# Designing a nanobody against RsfS

The target is ribosomal silencing factor RsfS from Candidatus Stercoripulliclostridium.

Target sequence: MEALALTELIYKVLDDKQGGDIEVVELGQSEIADYFVIATGKNFNHVRALAEEVEDKLAAQGVLATRREGLREGRWVVIDYDNVIVHIFSADTREFYCLEKLWKSRNTKSASDSKSE

Starting nanobody, numbered sequentially along the chain: QVQLVESGGGLVQPGGSLRLSCAASGFTISSYYVNWYRQVPGQGLEWVTSIGPDGSTAYADSVKGRFTVSRDNPKSTVSLQMNSLKPEDTGVYYCMAVNLYRPGDEHWGQGTQVTVSS

Computed backbone of the complex, before any changes:
């Protein structure tokens, strides 16, 4: 599955499961990944549920993560699909680590903000 | 032994400059993004700046144009050049290295004091 199509699928899964502040970040020519998909869960249970739903829905389409980390704590979960990396945070953890700010000044996009430029 | 150590803090007059260093040993800093935080007594940690493994940078509004973060992966160091310092910049500065792929794989420095006073 192409990176953008995978990103759109992940976005939809997170949105359907009521993920908050879903951001798609295009990293450009970074060797890290092509995209991040970043979302907020309401509490540690919701963070875990969002992560499990992403994995379940993608696995149903034959897409398996290379790795998943942080599920137990439910504060910051990383799901690595190679060219797309999913980050699911609790709100205070998202603010603390400031991950999305590193690439926000270049080409940050959100489906909920698609009419912004 | 895994270790992250800040240095370069001190007392400086307003308008002065300091260069902080954050040196890693026992692990490869090149795969980590590094955040700088500062703490003013009686307040929580304030994010100052970040530098990614790809060299991307971001700055808090309060330091944009005055602070420049850089990294030297062969030397396993991150540096924070602080120019045009203000009394409001006074605090303990911490660097923290975070693995993008493994939440919880993070390393903190012990902090270095920066005091801006006439």
């Amino acid at each position: 599955m192409e990176a953008l199509a995978l990103t759109e699928l992940i976005y939809k899964v997170l949105d359907d499961k009521q993920g908050g502040d879903i951001e798609v970040v295009e990293l450009g020519q970074s060797e890290i990944a092509d995209y991040f998909v970043i979302a907020t869960g309401k509490n540690f249970n919701h963070v875990r549920a969002l992560a499990e739903e992403v994995e379940d829905k993608l696995a149903a389409q034959g897409v398996l993560a290379t790795r998943r980390e942080g599920l137990r704590e439910g504060r910051w979960v990383v799901i690595d699909y190679d060219n797309v990396i999913v980050h699911i945070f609790s709100a205070d953890t998202r603010e603390f680590y400031c991950l999305e700010k590193l690439w926000k000044s270049r080409n940050t996009k959100s489906a909920s903000d698609s009419k912004s430029e | 032994q895994v270790q992250l150590v800040e240095s370069g803090g001190g007392l400086v007059q307003p308008g002065g400059s300091l260069r902080l260093s954050c040196a890693a040993s026992g692990f490869t800093i090149s795969s980590y993004y590094v955040n700088w935080y500062r703490q003013v007594p009686g307040q929580g940690l304030e994010w100052v700046t970040s530098i990614g493994p790809d060299g991307s940078t971001a700055y808090a509004d309060s330091v944009k144009g005055r602070f420049t973060v850089s990294r030297d992966n062969p030397k396993s160091t991150v540096s924070l050049q602080m120019n045009s310092l203000k009394p409001e910049d006074t605090g303990v500065y911490y660097c923290m290295a975070v693995n993008l792929y493994r939440p919880g794989d993070e390393h903190w420095g012990q902090g270095t004091q920066v005091t801006v006073s006439s």

All structures and outcomes here are computed rather than measured, and real binding may differ.

## 1. E106G

What, does E106G do to binding?

Prediction: Decline. The expected loss is large. Glu106, in the binder's CDR3, hydrogen-bonds to and rests against the target's Tyr97. With glycine, no reliable complex emerges, suggesting that this side chain is an anchor.

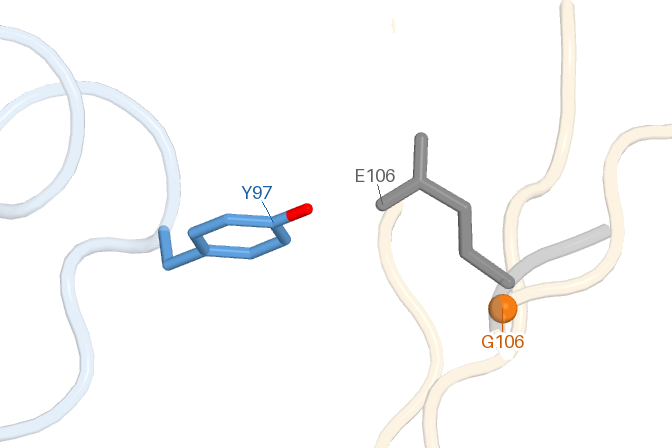
E106G beside the target's Tyr97, with the old side chain gray, the new one orange and target residues blue. Throughout, dashed lines are the polar contacts of just the one model drawn; only those that persist from model to model count as bonds in the text.

## 2. A58T

Does A58T strengthen or weaken binding?

Prediction: It weakens it. At this CDR2 position, alanine and threonine both lie against the target's helical Lys101 and Leu102. The contacts leave the loss unexplained, though a branched, polar side chain may fit less comfortably.

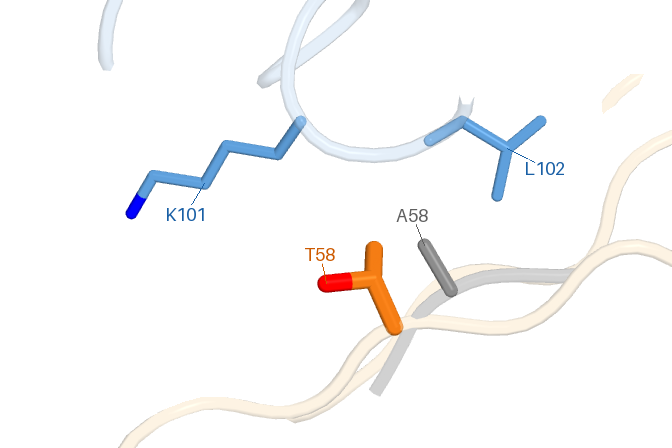
A58T with the target's Lys101 and Leu102.

## 3. S56D

Is S56D an improvement over the current lead?

Prediction: No, a step backward. Ser56 in CDR2 hydrogen-bonds to the target's Trp103 and Arg106. Aspartate instead touches Leu102 and forms a salt bridge with Arg106, while the binder's Arg102 leaves the target's Glu69. In this pose, the charge pair apparently fails to repay those losses.

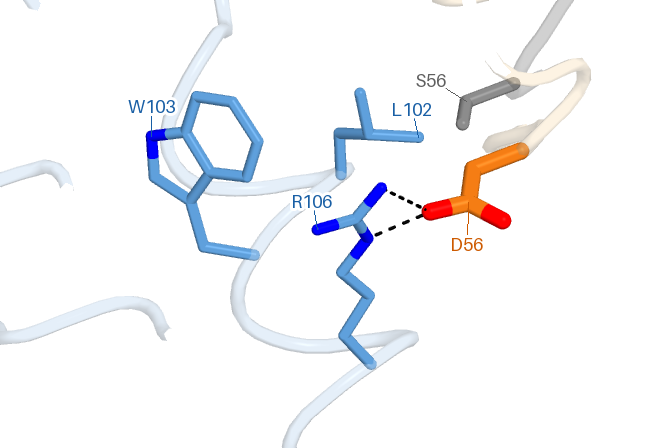
S56D with the target's Leu102, Trp103 and Arg106.

## 4. E106L

Is binding better after E106L, or not?

Prediction: Not. It is much worse. Leucine offers bulk but cannot make glutamate's hydrogen bond to the target's Tyr97, and the binder's placement becomes uncertain. Taken with glycine, this suggests that the polar tip matters.

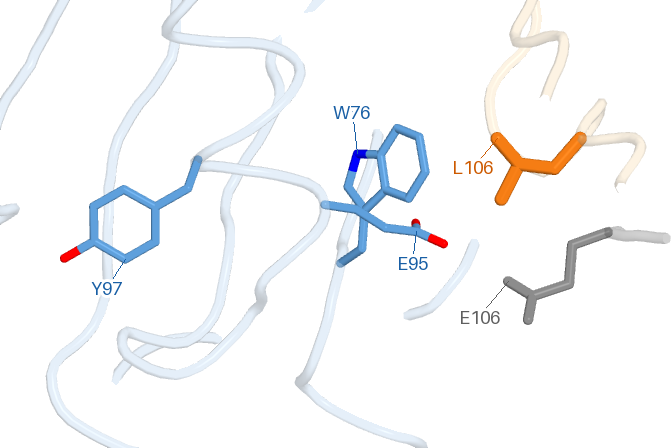
E106L with the target's Trp76, Glu95 and Tyr97.

## 5. S56R

Which word describes the effect of S56R on binding?

Prediction: Decline. Arginine gives up serine's two hydrogen bonds, reaching the target's Leu27 backbone and lying against Trp103 and Lys109. A positive charge probably sits poorly near the target's Arg106 and Lys109.

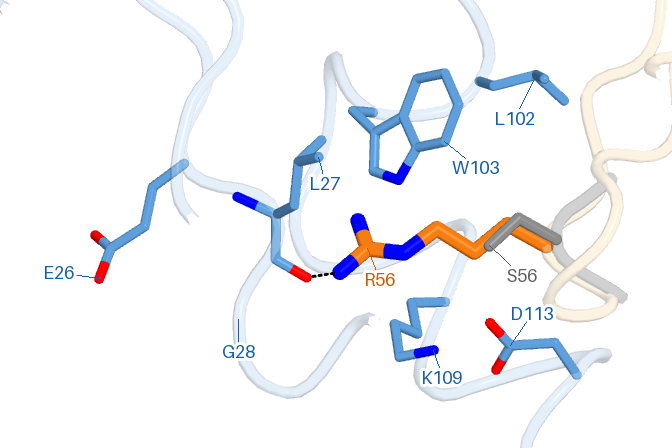
S56R with target residues including Leu27, Trp103 and Lys109.

## 6. D54E

Does D54E make binding stronger or weaker?

Prediction: Stronger. Asp54 in CDR2 hydrogen-bonds to the target's Trp103 and pairs with Arg106. The longer glutamate instead bonds to Ser30 in a target loop, despite the like charge of Glu31 nearby.

The binder's Tyr33 and Tyr101 gain hydrogen bonds to Glu31, and its Leu100 meets Trp76, although contacts with the target's Arg67 and Glu69 loosen. The benefit may come from this broader resettling. D54E joins the current lead.

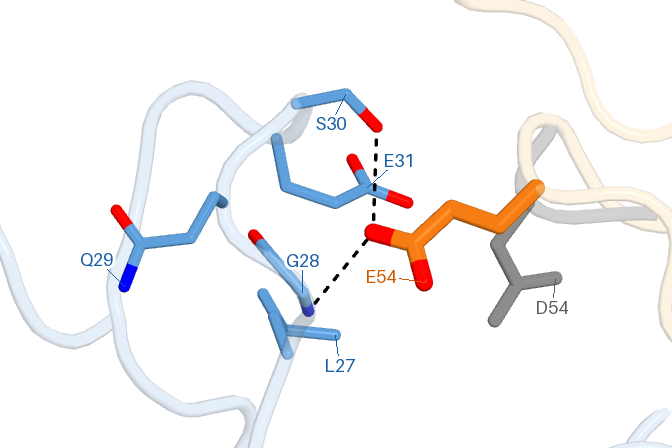
D54E with the target's Leu27 through Glu31, the old binder overlaid on the new pose.

## 7. S56E

Does S56E improve on the current lead?

Prediction: Yes, by a wide margin. Ser56 now only grazes the target's Leu102 and Arg106, whereas glutamate lies along Leu102 and forms a salt bridge with Arg106. The binder's Glu54 also settles against Ser30 and Ile32 and bonds to the Glu31 backbone, escaping the close like charge.

Why might this acid help when aspartate did not? It reaches farther, and serine now has no hydrogen bonds to lose. S56E is carried forward.

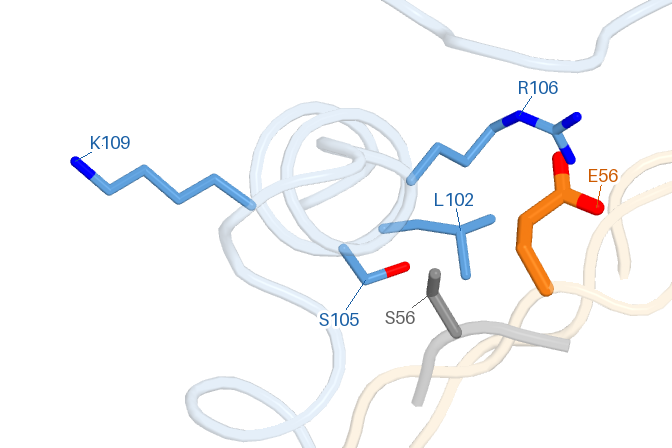
S56E with the target's Leu102, Ser105, Arg106 and Lys109.

## 8. Y33F

Does Y33F leave binding better, or not?

Prediction: Not. It is far worse. In the current lead, CDR1's Tyr33 sits against the target's Leu99, Leu102 and Trp103, hydrogen-bonding to the last. Phenylalanine keeps both leucines but loses Trp103 entirely, so the hydroxyl appears important.

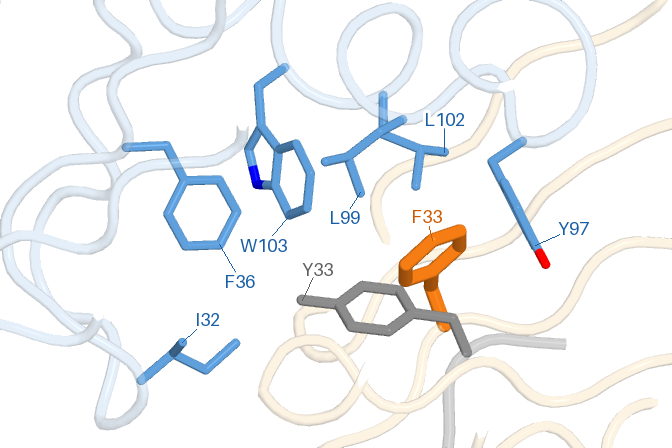
Y33F with target residues including Leu99, Leu102 and Trp103.

## 9. P103W

What follows for binding from P103W?

Prediction: Decline. The modelled drop is steep. Pro103 in CDR3 rests on the target's strand residues Glu69, Trp76 and Val78. Tryptophan keeps these, adds Gly70 and bonds to the Trp76 backbone, but the binder's Glu54 shifts its hold on the Ser30 loop. Extra bulk or lost proline rigidity may outweigh the added contacts.

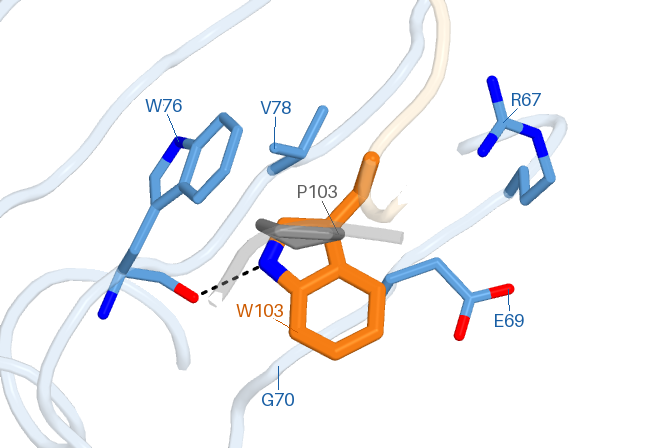
P103W with the target's Arg67, Glu69, Gly70, Trp76 and Val78.

## 10. E54D

Is binding strengthened or weakened by E54D?

Prediction: Greatly weakened. Glu54 now spans the target's Ser30–Ile32 loop and Arg106, with which it forms a salt bridge. Aspartate keeps only the Ser30 hydrogen bond, and the binder's Tyr33 loses the target's Trp103. The shorter acid seems unable to serve both sites.

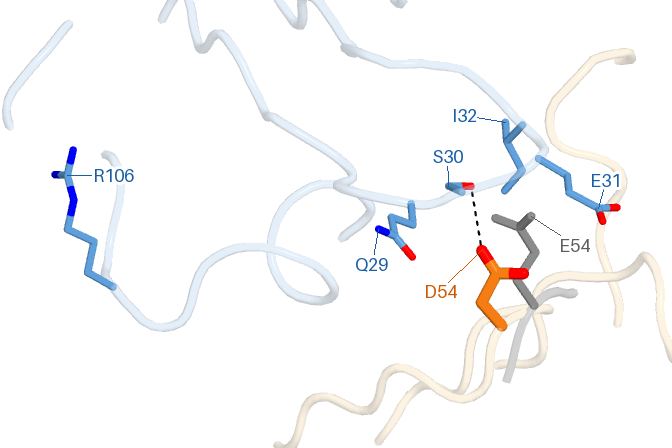
E54D with the target's Gln29 through Ile32 and Arg106.

## 11. E56K

Is E56K an advance on the current lead?

Prediction: No, a long step backward. Lysine trades glutamate's Leu102 contact and Arg106 salt bridge for a contact with the target's Trp103. The binder's Glu54 also loses its salt bridge, and Tyr33 leaves Trp103. As with arginine, positive charge seems ill suited here.

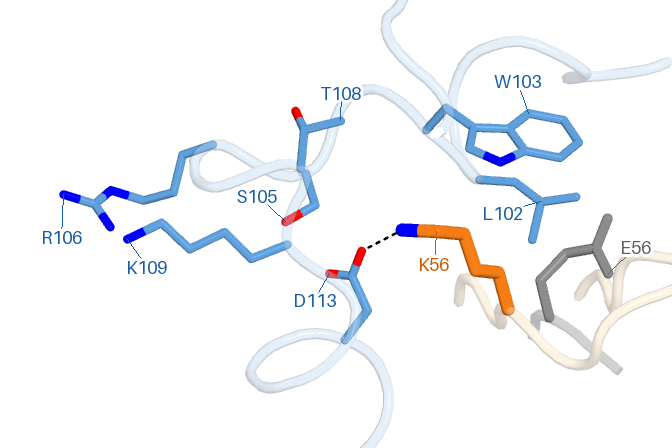
E56K with target residues including Leu102, Trp103, Arg106 and Lys109.

## 12. N35L

Is binding better with N35L, or not?

Prediction: Not better; about the same. Asn35 in CDR1 hydrogen-bonds to the backbone of the target's Tyr97, while leucine leans against that residue. Nonpolar contact may compensate for the missing bond. The current lead keeps asparagine.

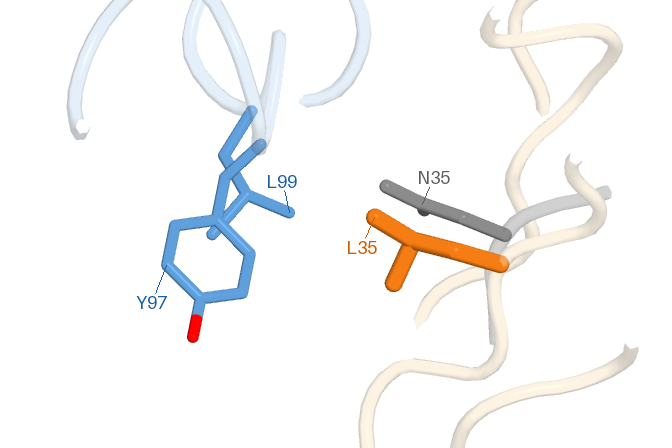
N35L with the target's Tyr97 and Leu99.

## 13. G52D

What verdict sums up binding after G52D?

Prediction: Decline. Gly52 in CDR2 just brushes the target's Leu102. Aspartate contacts Leu102 and pairs with Arg106, but the binder's Glu56 loses those same interactions. The added acid seems to displace a useful neighbor.

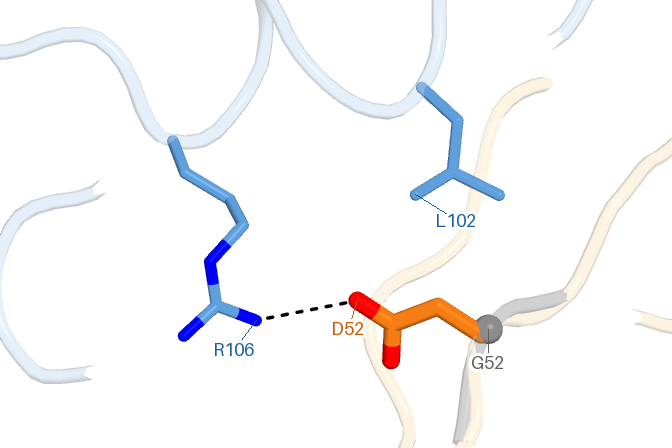
G52D with the target's Leu102 and Arg106.

## 14. G52P

Does G52P tighten or loosen binding?

Prediction: It loosens it sharply. With proline replacing the glycine beside the target's Leu102, no dependable binding arrangement is found. Both mutations here suggest that CDR2 needs glycine's small size or backbone freedom.

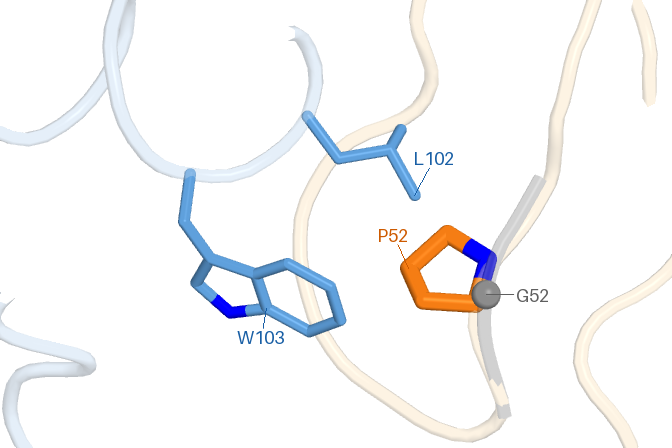
G52P with the target's Leu102 and Trp103.

## 15. I51T

Is I51T an improvement over the current lead?

Prediction: Yes, an improvement. At this CDR2 position, both residues scarcely reach the target's Leu102, so direct contacts do not explain the gain. Elsewhere, the binder's Leu100 moves from the target's Trp76 and His87 to Ile32, and its Tyr101 meets Ile85. The effect may be indirect, through loop positioning. I51T is kept.

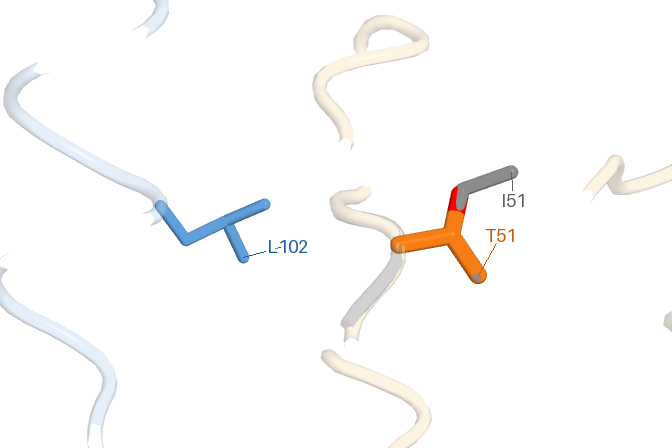
I51T with the target's Leu102.

## 16. S50F

Is binding better after S50F, or not?

Prediction: Not. It is much worse. Ser50 in CDR2 fits against the target's Leu102, and with phenylalanine the complex cannot be modelled confidently. There is probably no room for a ring against this helix.

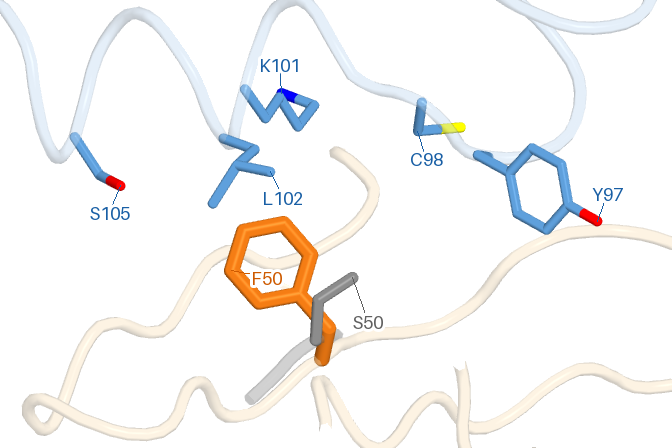
S50F with target residues including Lys101, Leu102 and Ser105.

## 17. R102H

What effect does R102H have on binding?

Prediction: None. The candidate is roughly on par. Arg102 in CDR3 touches the target's Glu69 but lies near the like-charged Arg67. Histidine avoids that pairing and hydrogen-bonds to Glu69 with no clear benefit, suggesting a tolerant position. Arginine stays.

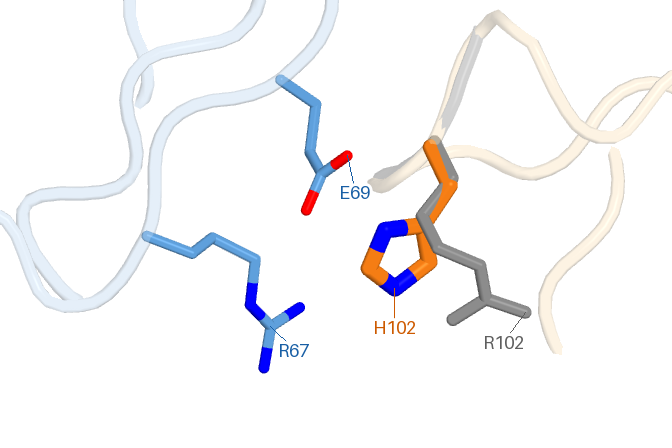
R102H with the target's Arg67 and Glu69.

## 18. E56N

Does E56N strengthen or weaken binding?

Prediction: It weakens it greatly. In the current lead, Glu56 lies against the target's Leu102 and Arg106. Asparagine keeps both contacts and bonds to the Leu102 backbone, yet the binder's Tyr33 loses the target's Trp103. Glutamate's length and charge may help hold this region in place.

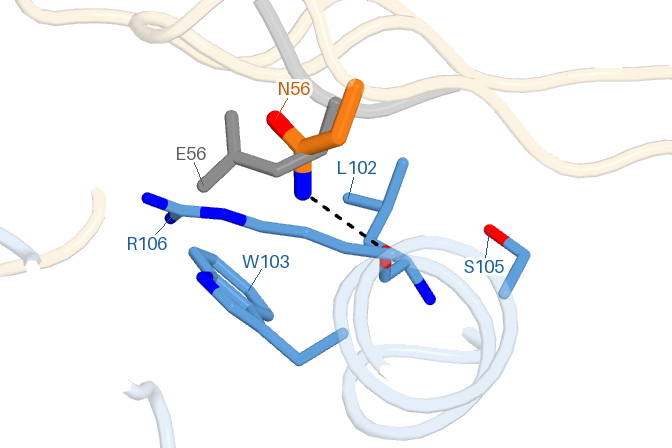
E56N with the target's Leu102, Trp103, Ser105 and Arg106.

## The resulting design

The best design carries I51T+D54E+S56E and is predicted to bind far better than the starting nanobody, with a confidently modelled interface.

Final sequence: QVQLVESGGGLVQPGGSLRLSCAASGFTISSYYVNWYRQVPGQGLEWVTSTGPEGETAYADSVKGRFTVSRDNPKSTVSLQMNSLKPEDTGVYYCMAVNLYRPGDEHWGQGTQVTVSS

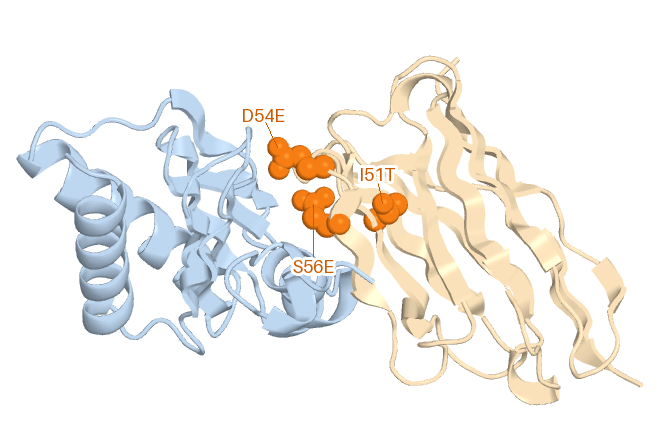
The whole final complex, with the target pale blue, the binder pale orange and side chains that differ from the start as orange spheres.

## What this target wants from a binder

Around the target's Leu102, Trp103 and Arg106, the predictions favor glutamate at binder positions 54 and 56, with Glu54 also reaching the Ser30 loop. They favor tyrosine at 33, hydrogen-bonded to Trp103, and small residues facing the helix: Ser50, Gly52 and Ala58. Threonine is preferred to isoleucine at 51, for unclear reasons.

At the target's Tyr97, the predictions favor the binder's hydrogen-bonding Glu106, and on the neighboring strands its compact Pro103. The binder's Tyr37, Trp47, Met96, Val98, Leu100, Tyr101 and Trp108 supply further, largely nonpolar contact, but go untested. Position 35 tolerates leucine, and 102 histidine.

The changes to avoid, by these predictions, are positive or shorter side chains in place of Glu56, a shorter acid at 54, bulky rings at 50 or 103, aspartate or proline at 52, and removal of the polar tips of Tyr33 or Glu106. A new salt bridge or hydrogen bond is not enough when it costs the contacts around it.